Nanobody variants against a cupin type-2 domain-containing protein

The binder covers a surface of strands and neighbouring loops on its target, a cupin type-2 domain-containing protein. Valine, isoleucine, leucine and proline side chains lie there among charged residues and exposed backbone. The binder is a nanobody that meets this surface with its three variable loops (CDR1, CDR2 and CDR3) and part of its framework. All structures and binding effects described here are computed, and none has been measured.

Target sequence: MRSIRLPIALLALGLLAPISTTWAHGDKPDQVKILQEQLPTNAPGKKAVMLTVSYAPGQASPAHQHPGAVMAYVLEGAVTSKLNDESEKTYKAGEFWYEAPGTVHSVSRNASKTQPAKLLVWSLVDEGRPVTEPLSR

Starting nanobody: QLQLVESGGGLVQPGGSLRLSCEASGFTFSTRRFYWYRQAPGKQRELVAFIFDGGTPNYADSVKGRFTISRDNAKNTVYLQMNSLRPEDTAIYYCVTLYIEGVTLLYYWGKGTPVTVSS

Predicted structure:
């Protein structure tokens, strides 16, 4: 009988294991690339994070949440986004939006099946929390 | 499969030094960033220092000039050199990395290594 027990990060590992394709090494570039992290002195206990998110044509992300504030800017292509219970919106390169702390990002996908898309994201989040957390429920 | 194993903690007098090590396995080390967090008894965990895949370090104000984070990609190891230690540096020190799957970010925490600074 087996207890598949992870040290601490219990549910997080479940998202890794069922992915239909497991990468052997660093052959696949990360979709998220963190460009900068800073500890601003005028925001004690917070971490400021700047990152990019790349979407292959037709790519979608699973629903997730942001414990901190998020500012997103479309660098390339177009992204369709749905926040909480709001309507889906499509943003083109040069457009941007804000997500308040605790926002559930229920739809995040490349709006094109033929062209890539890329976001620039800035977030202010508690030091112990990542910018993006999985939805466990 | 992912593992972060910290070592080098211990008991030290104020003004002393310790070097913490974090040996990583189960993933491609050279493309990852690493963090040192600490948690003192009864306190929330706090970020101490972190290092990018290119080796650029960053520090909390409370440790600037006293602590140095570095990495050795050939040994899959991250270091925290702690100099001029003070009693308020007493904590469990954790090595942390982000595991990225799509847009999902997961902090993976090591077991921690305790550091006690007392006179």
């Amino acid at each position: 009988m087996r207890s598949i027990r992870l040290p601490i990060a219990l549910l997080a590992l479940g998202l890794l294991a069922p992915i239909s394709t497991t990468w052997a090494h660093g052959d696949k570039p990360d979709q998220v690339k963190i460009l900068q992290e800073q500890l601003p002195t005028n925001a004690p206990g917070k971490k400021a994070v700047m990152l990019t998110v790349s979407y292959a044509p037709g790519q979608a992300s699973p629903a997730h949440q942001h414990p901190g504030a998020v500012m997103a800017y479309v660098l390339e292509g177009a992204v369709t986004s749905k926040l909480n219970d709001e309507s889906e919106k499509t943003y083109k390169a040069g457009e941007f939006w804000y997500e308040a702390p605790g926002t559930v990002h229920s739809v995040s996908r490349n709006a094109s099946k033929t062209q890539p898309a890329k976001l620039l994201v800035w977030s202010l989040v508690d030091e112990g929390r990542p910018v993006t957390e999985p939805l466990s429920r | 499969q992912l593992q972060l194993v910290e070592s080098g903690g211990g008991l030290v007098q104020p003004g002393g030094s310790l070097r913490l090590s974090c040996e990583a396995s189960g993933f491609t080390f050279s493309t990852r960033r690493f963090y040192w967090y600490r948690q003192a008894p009864g306190k929330q965990r706090e970020l101490v220092a972190f290092i990018f895949d290119g080796g650029t370090p960053n520090y909390a104000d409370s440790v600037k000039g006293r602590f140095t984070i570095s990495r050795d990609n050939a040994k899959n190891t991250v270091y925290l050199q702690m100099n001029s230690l003070r009693p308020e540096d007493t904590a469990i020190y954790y090595c942390v990395t982000l595991y990225i799957e799509g847009v999902t970010l997961l902090y993976y925490w090591g077991k921690g290594t305790p550091v006690t600074v007392s006179s």

Residues are numbered sequentially along each chain, without an antibody numbering scheme. Each mutant is made from, and compared with, the incumbent, meaning the best design so far.

1. Would L105K hurt the binder's grip on the target? Yes, it is predicted to weaken binding greatly. In CDR3, Leu105 rests against the target's Val32 and Val131 and forms a backbone-to-backbone hydrogen bond with Thr132. The lysine mutant cannot be placed reliably on the target, plausibly because a charged group is a poor match for two valines. The starting design remains the incumbent.

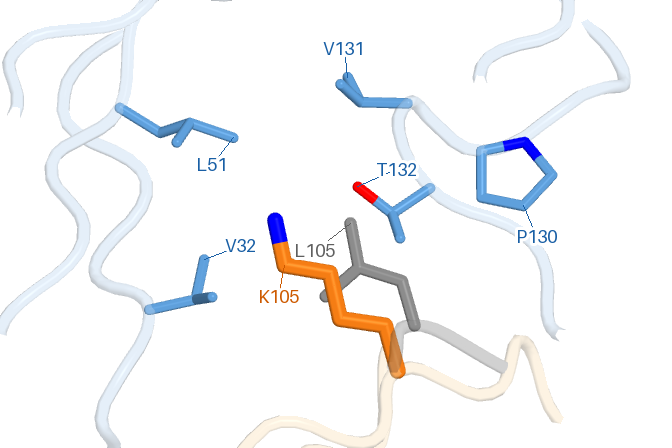
L105K is overlaid on the earlier pose, with the old side chain gray, the new one orange, and target residues Val32, Val131 and Thr132 among those in blue. Dashes in these pictures mark polar contacts in a single prediction; only those that persist from model to model count as bonds in the text.

2. Does L106D affect how the binder holds the target? It seems to: predicted binding falls sharply, and the edit is dropped. The binder's Leu106, also in CDR3, lies against Pro134 in a target loop. Aspartate is shorter and charged, so it probably suits the nonpolar proline ring poorly, though the mutant has no dependable pose to confirm this.

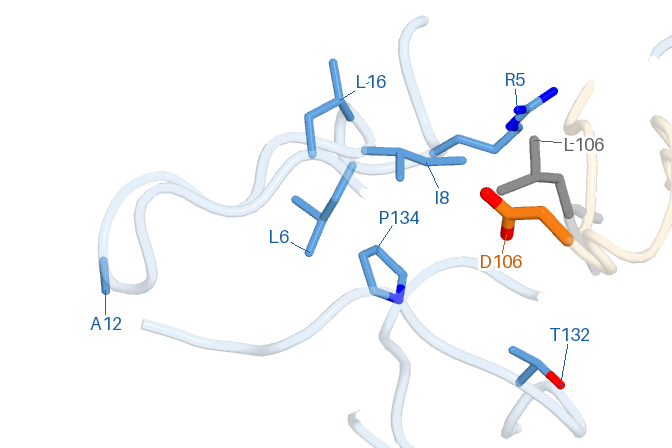
L106D is shown with target residues including Leu16, Thr132 and Pro134.

3. Does the N58D mutant bind more tightly than the incumbent? No, it is predicted to bind far less tightly, so asparagine stays. The framework residue Asn58 only brushes the target's Glu37 and Gln38, and no convincing pose emerges with aspartate. Such light contact hardly explains the loss, although the added negative charge may repel Glu37.

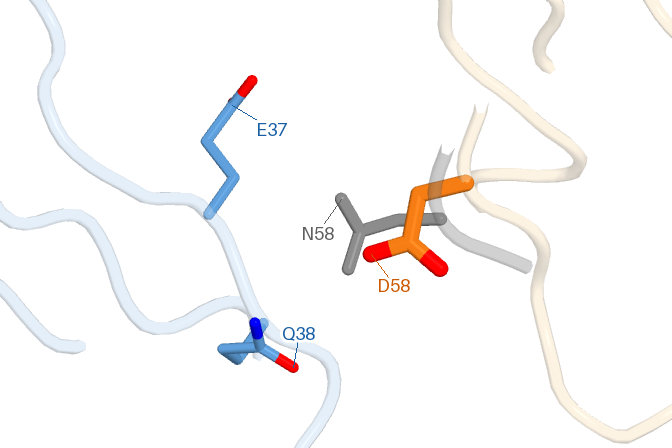
N58D is shown beside target residues Glu37 and Gln38.

4. Is R33D expected to increase affinity? No; little change is expected. In CDR1, Arg33 lies against the target's Ile34, hydrogen-bonds to its backbone and forms a salt bridge with Glu37. The mutant adopts a different pose, in which Asp33 touches the target's Lys33 and pairs with its charge. One salt bridge may be making up for the other. The incumbent keeps arginine.

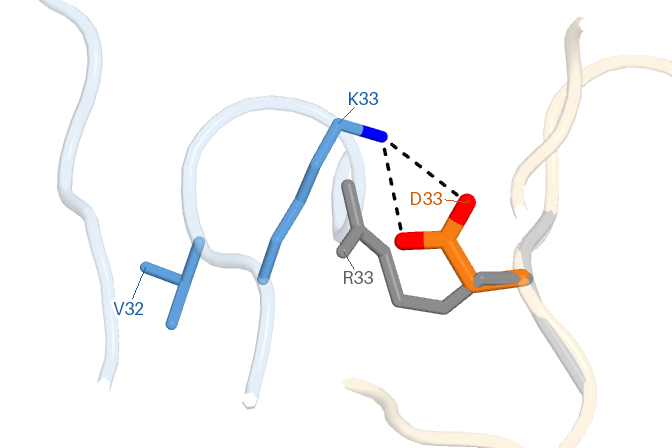
R33D is shown with target residues Val32 and Lys33, the old binder overlaid on the new pose.

5. Could L105G strengthen binding? No, a large reduction is predicted, and leucine is retained. Glycine removes the side chain that meets the target's Val32 and Val131, and the mutant's placement becomes uncertain. Glycine could in principle still form the backbone hydrogen bond, which suggests that the nonpolar side chain itself matters. Added loop flexibility may contribute too.

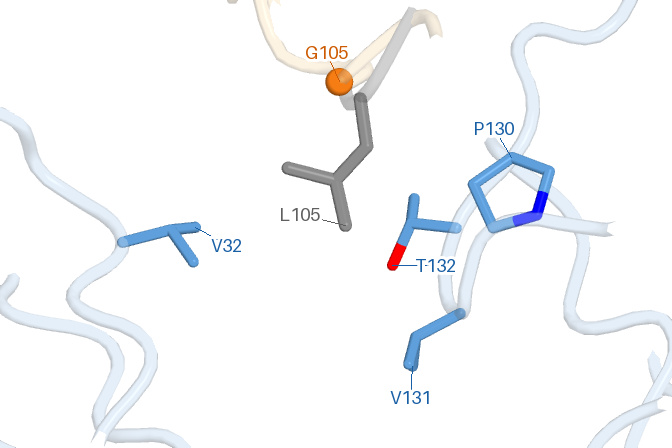
L105G is overlaid on the earlier pose, near target residues Val32, Pro130, Val131 and Thr132.

6. Should L105E go into an affinity-maturation round? No; it severely undermines computed binding. Glutamate puts a carboxylate on the position that faced the target's two valines, and again no trustworthy pose results. Since a positive charge, a negative charge and no side chain all fare badly, the likeliest common cause is the loss of leucine's hydrophobic packing.

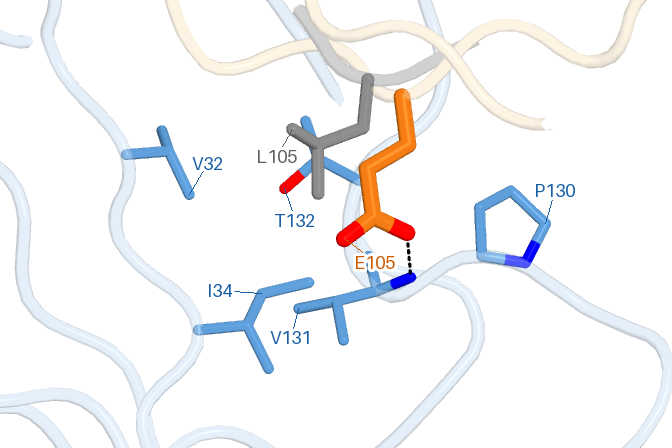
L105E is shown with target residues including Val32, Ile34 and Val131.

7. Would L106K loosen the binder's hold? Yes, modelled binding is much weaker, so the edit is set aside. Lysine replaces the leucine that covers the target's Pro134, and its own contacts cannot be assigned with confidence. Taken with the aspartate mutant, this suggests that the position needs nonpolar surface and is poorly served by either charge.

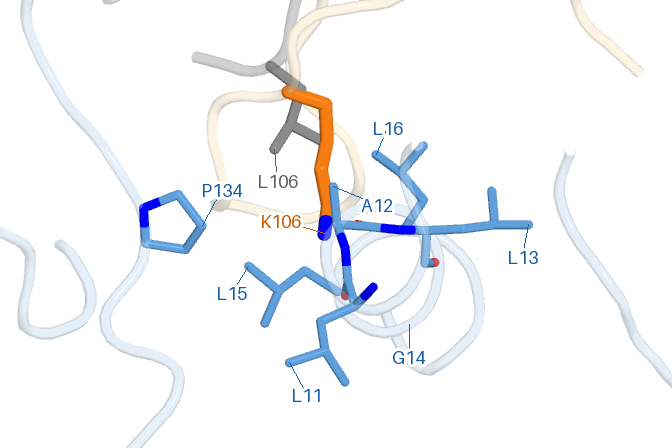
L106K is overlaid on the earlier pose, with target residues including Leu15, Leu16 and Pro134.

8. Does Y108T make a difference to binding? It seems to: predicted binding weakens, and the starting design stays on. Tyr108, in the binder's CDR3, has no consistent contact with the target, yet the threonine mutant lacks a reliable pose. The contacts do not explain this; perhaps the aromatic ring helps support the loop's shape.

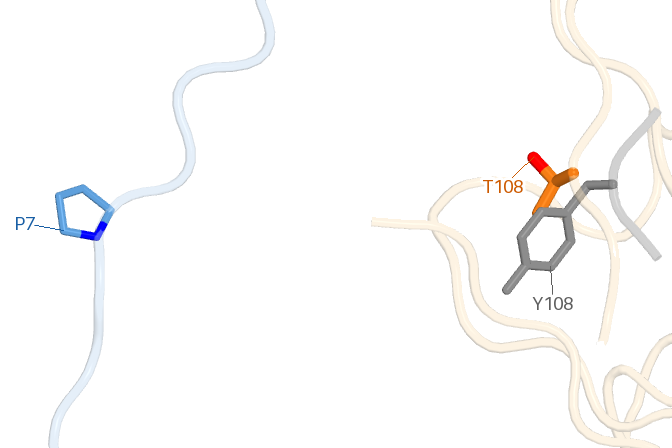
Y108T is shown with target residue Pro7.

9. Does the T104L mutant bind more tightly than the incumbent? Yes, tighter binding is predicted. In CDR3, Thr104 touches the target's Pro134. With leucine the pose shifts, and the side chain reaches both Glu133 and Pro134. A longer, nonpolar side chain probably covers this target loop more fully. The T104L mutant becomes the incumbent.

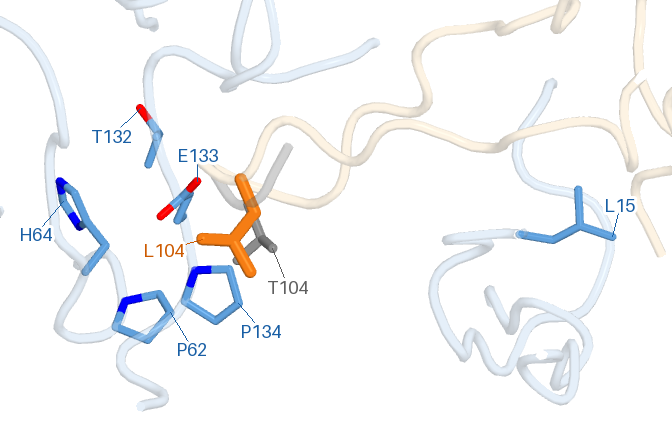
T104L is shown with target residues including Thr132, Glu133 and Pro134.

10. Is I100N expected to raise affinity? No; a decrease is expected. In CDR3, Ile100 sits against the target's Asp30 and Val32. Asparagine keeps contact with Asp30 and hydrogen-bonds to it, but loses Val32. The pose also shifts: the binder's Val103 trades the target's His64 for Val53, Tyr55 and Gln59, while the binder's Leu104 leaves the target's Glu133 and Pro134. The new contacts apparently fail to repay the lost packing, and isoleucine stays.

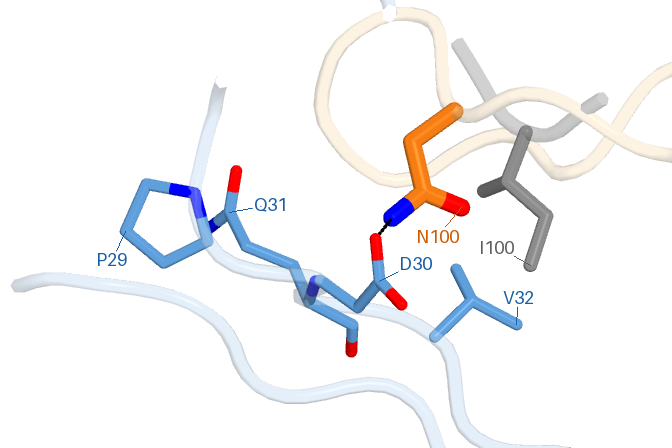
I100N is shown with target residues Pro29, Asp30, Gln31 and Val32.

11. Could D53E boost binding? No, predicted binding stays about level. Neither Asp53 in CDR2 nor the glutamate replacing it keeps a steady hold on any target residue. Lengthening the side chain by one carbon while preserving its charge seems to matter little here, and the incumbent is unchanged.

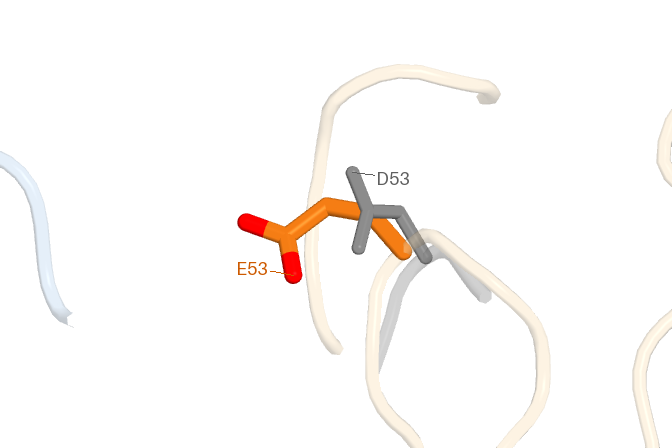
D53E is shown with no target residue near enough to be drawn.

12. Should Y99R be taken into affinity maturation? Yes; it improves computed binding and joins T104L in the incumbent. In CDR3, Tyr99 leans on the target's His25, whereas arginine finds no lasting partner. The binder's Leu98 also loses its packing against the target's Ile34. These lost contacts leave the gain unexplained, though an effect on the loop's conformation is possible.

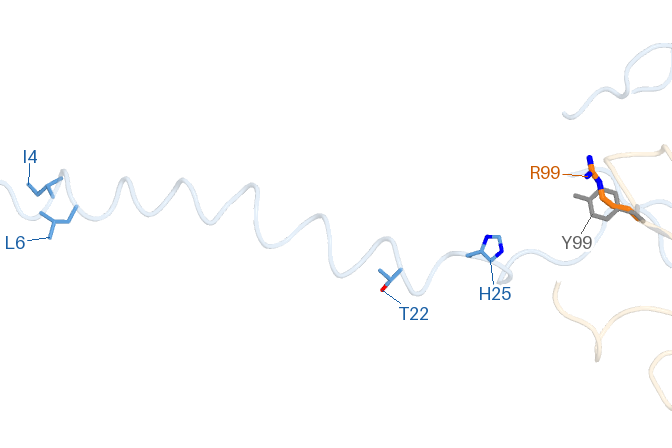
Y99R is shown with target residues Ile4, Leu6, Thr22 and His25.

13. Would L98Y hurt the binder's grip? Yes, it is predicted to weaken binding, so leucine is kept. Leu98 in CDR3 now only grazes the target's Ile34, and tyrosine makes fuller contact with it. Meanwhile, the binder's Leu105 exchanges the target's Val32 for Ile34. The bulky ring may gain its contact at the cost of a more valuable one nearby.

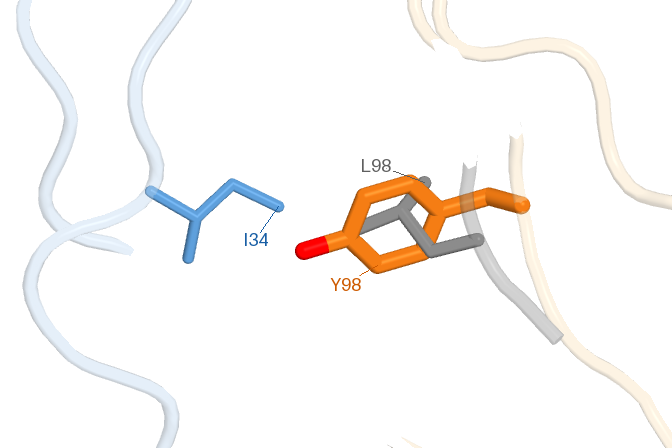
L98Y is shown with target residue Ile34, the old binder overlaid on the new pose.

14. Does L104Y alter binding? It appears to: modelled binding is far weaker, and the incumbent stands. The binder's Leu104 here touches the target's Thr132, Glu133 and Pro134. Tyrosine keeps these, adds Pro62 and His64, and hydrogen-bonds to the backbone of Ala63. However, the binder's Leu105 loses its backbone hydrogen bond to the target's Thr132, and its neighbour Leu106 comes off the target's Pro134. The larger ring probably pushes these binder residues out of position.

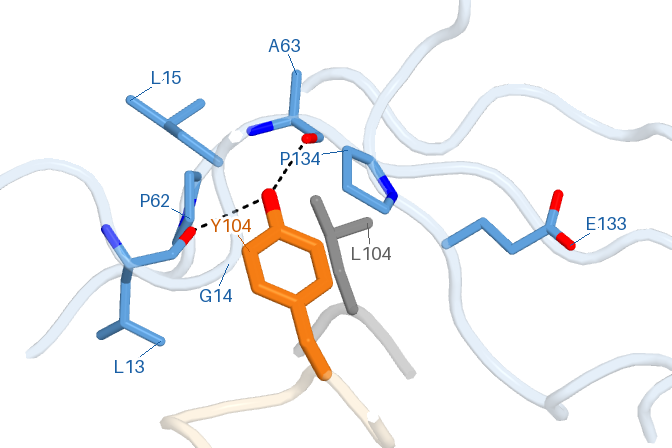
L104Y is shown with target residues including Pro62, Ala63, Glu133 and Pro134.

15. Does the F52N mutant bind more tightly than the incumbent? Yes, it is predicted to, and the edit is carried forward. Phe52 in CDR2 rests on the target's Gln36 in the starting design, but in the incumbent it merely skims Glu37. Asparagine makes no persistent contact, so the contacts offer no clear reason for the gain. A small polar group may simply suit this spot better than an underused aromatic ring.

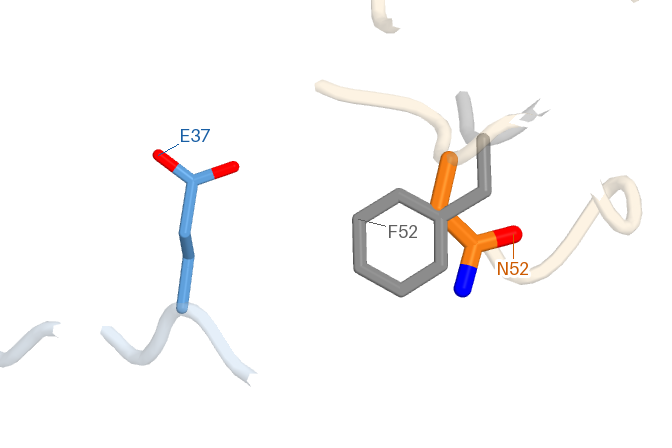
F52N is shown with target residue Glu37.

The best design overall is T104L+Y99R+F52N. Its predicted binding is far better than that of the starting nanobody, and its interface is modelled with moderate confidence.

Final nanobody: QLQLVESGGGLVQPGGSLRLSCEASGFTFSTRRFYWYRQAPGKQRELVAFINDGGTPNYADSVKGRFTISRDNAKNTVYLQMNSLRPEDTAIYYCVTLRIEGVLLLYYWGKGTPVTVSS

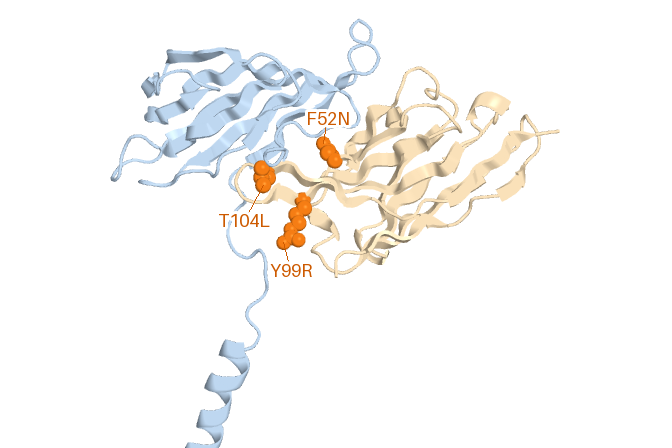
The whole final complex is shown with the target pale blue, the binder pale orange and the side chains changed by T104L+Y99R+F52N as orange spheres.

What does this target want from a binder? The predictions favor a nonpolar stretch of CDR3 laid along the target loop from Val131 to Pro134. The binder's Leu105 covers the target's Val32 and Val131 while pairing with the backbone of Thr132, and the binder's Leu104 and Leu106 both meet the target's Pro134. At binder position 104, leucine is favored over both the smaller threonine and the bulkier tyrosine. At position 100, isoleucine against the target's Val32 is favored over asparagine.

Around this stretch, the binder's Tyr35, Tyr37, Asn58 and Tyr107 hydrogen-bond to the target's Glu37, Glu127 backbone, Gln38 and Lys47, respectively. The binder's Leu47, Phe50 and Val103 add packing. Of these positions only 58 is varied, so the others' importance is inferred from structure alone. The binder's Arg33 forms a salt bridge with the target's Glu37, though aspartate does about as well in another pose.

Where direct contact is slight or absent, the predictions favor Asn52, Leu98, Arg99 and Tyr108 in the binder. They weigh against charge at 105 or 106, glycine at 105, aspartate at 58, and tyrosine at 98 or 104, where added contacts come with the loss of contacts made by other CDR3 residues.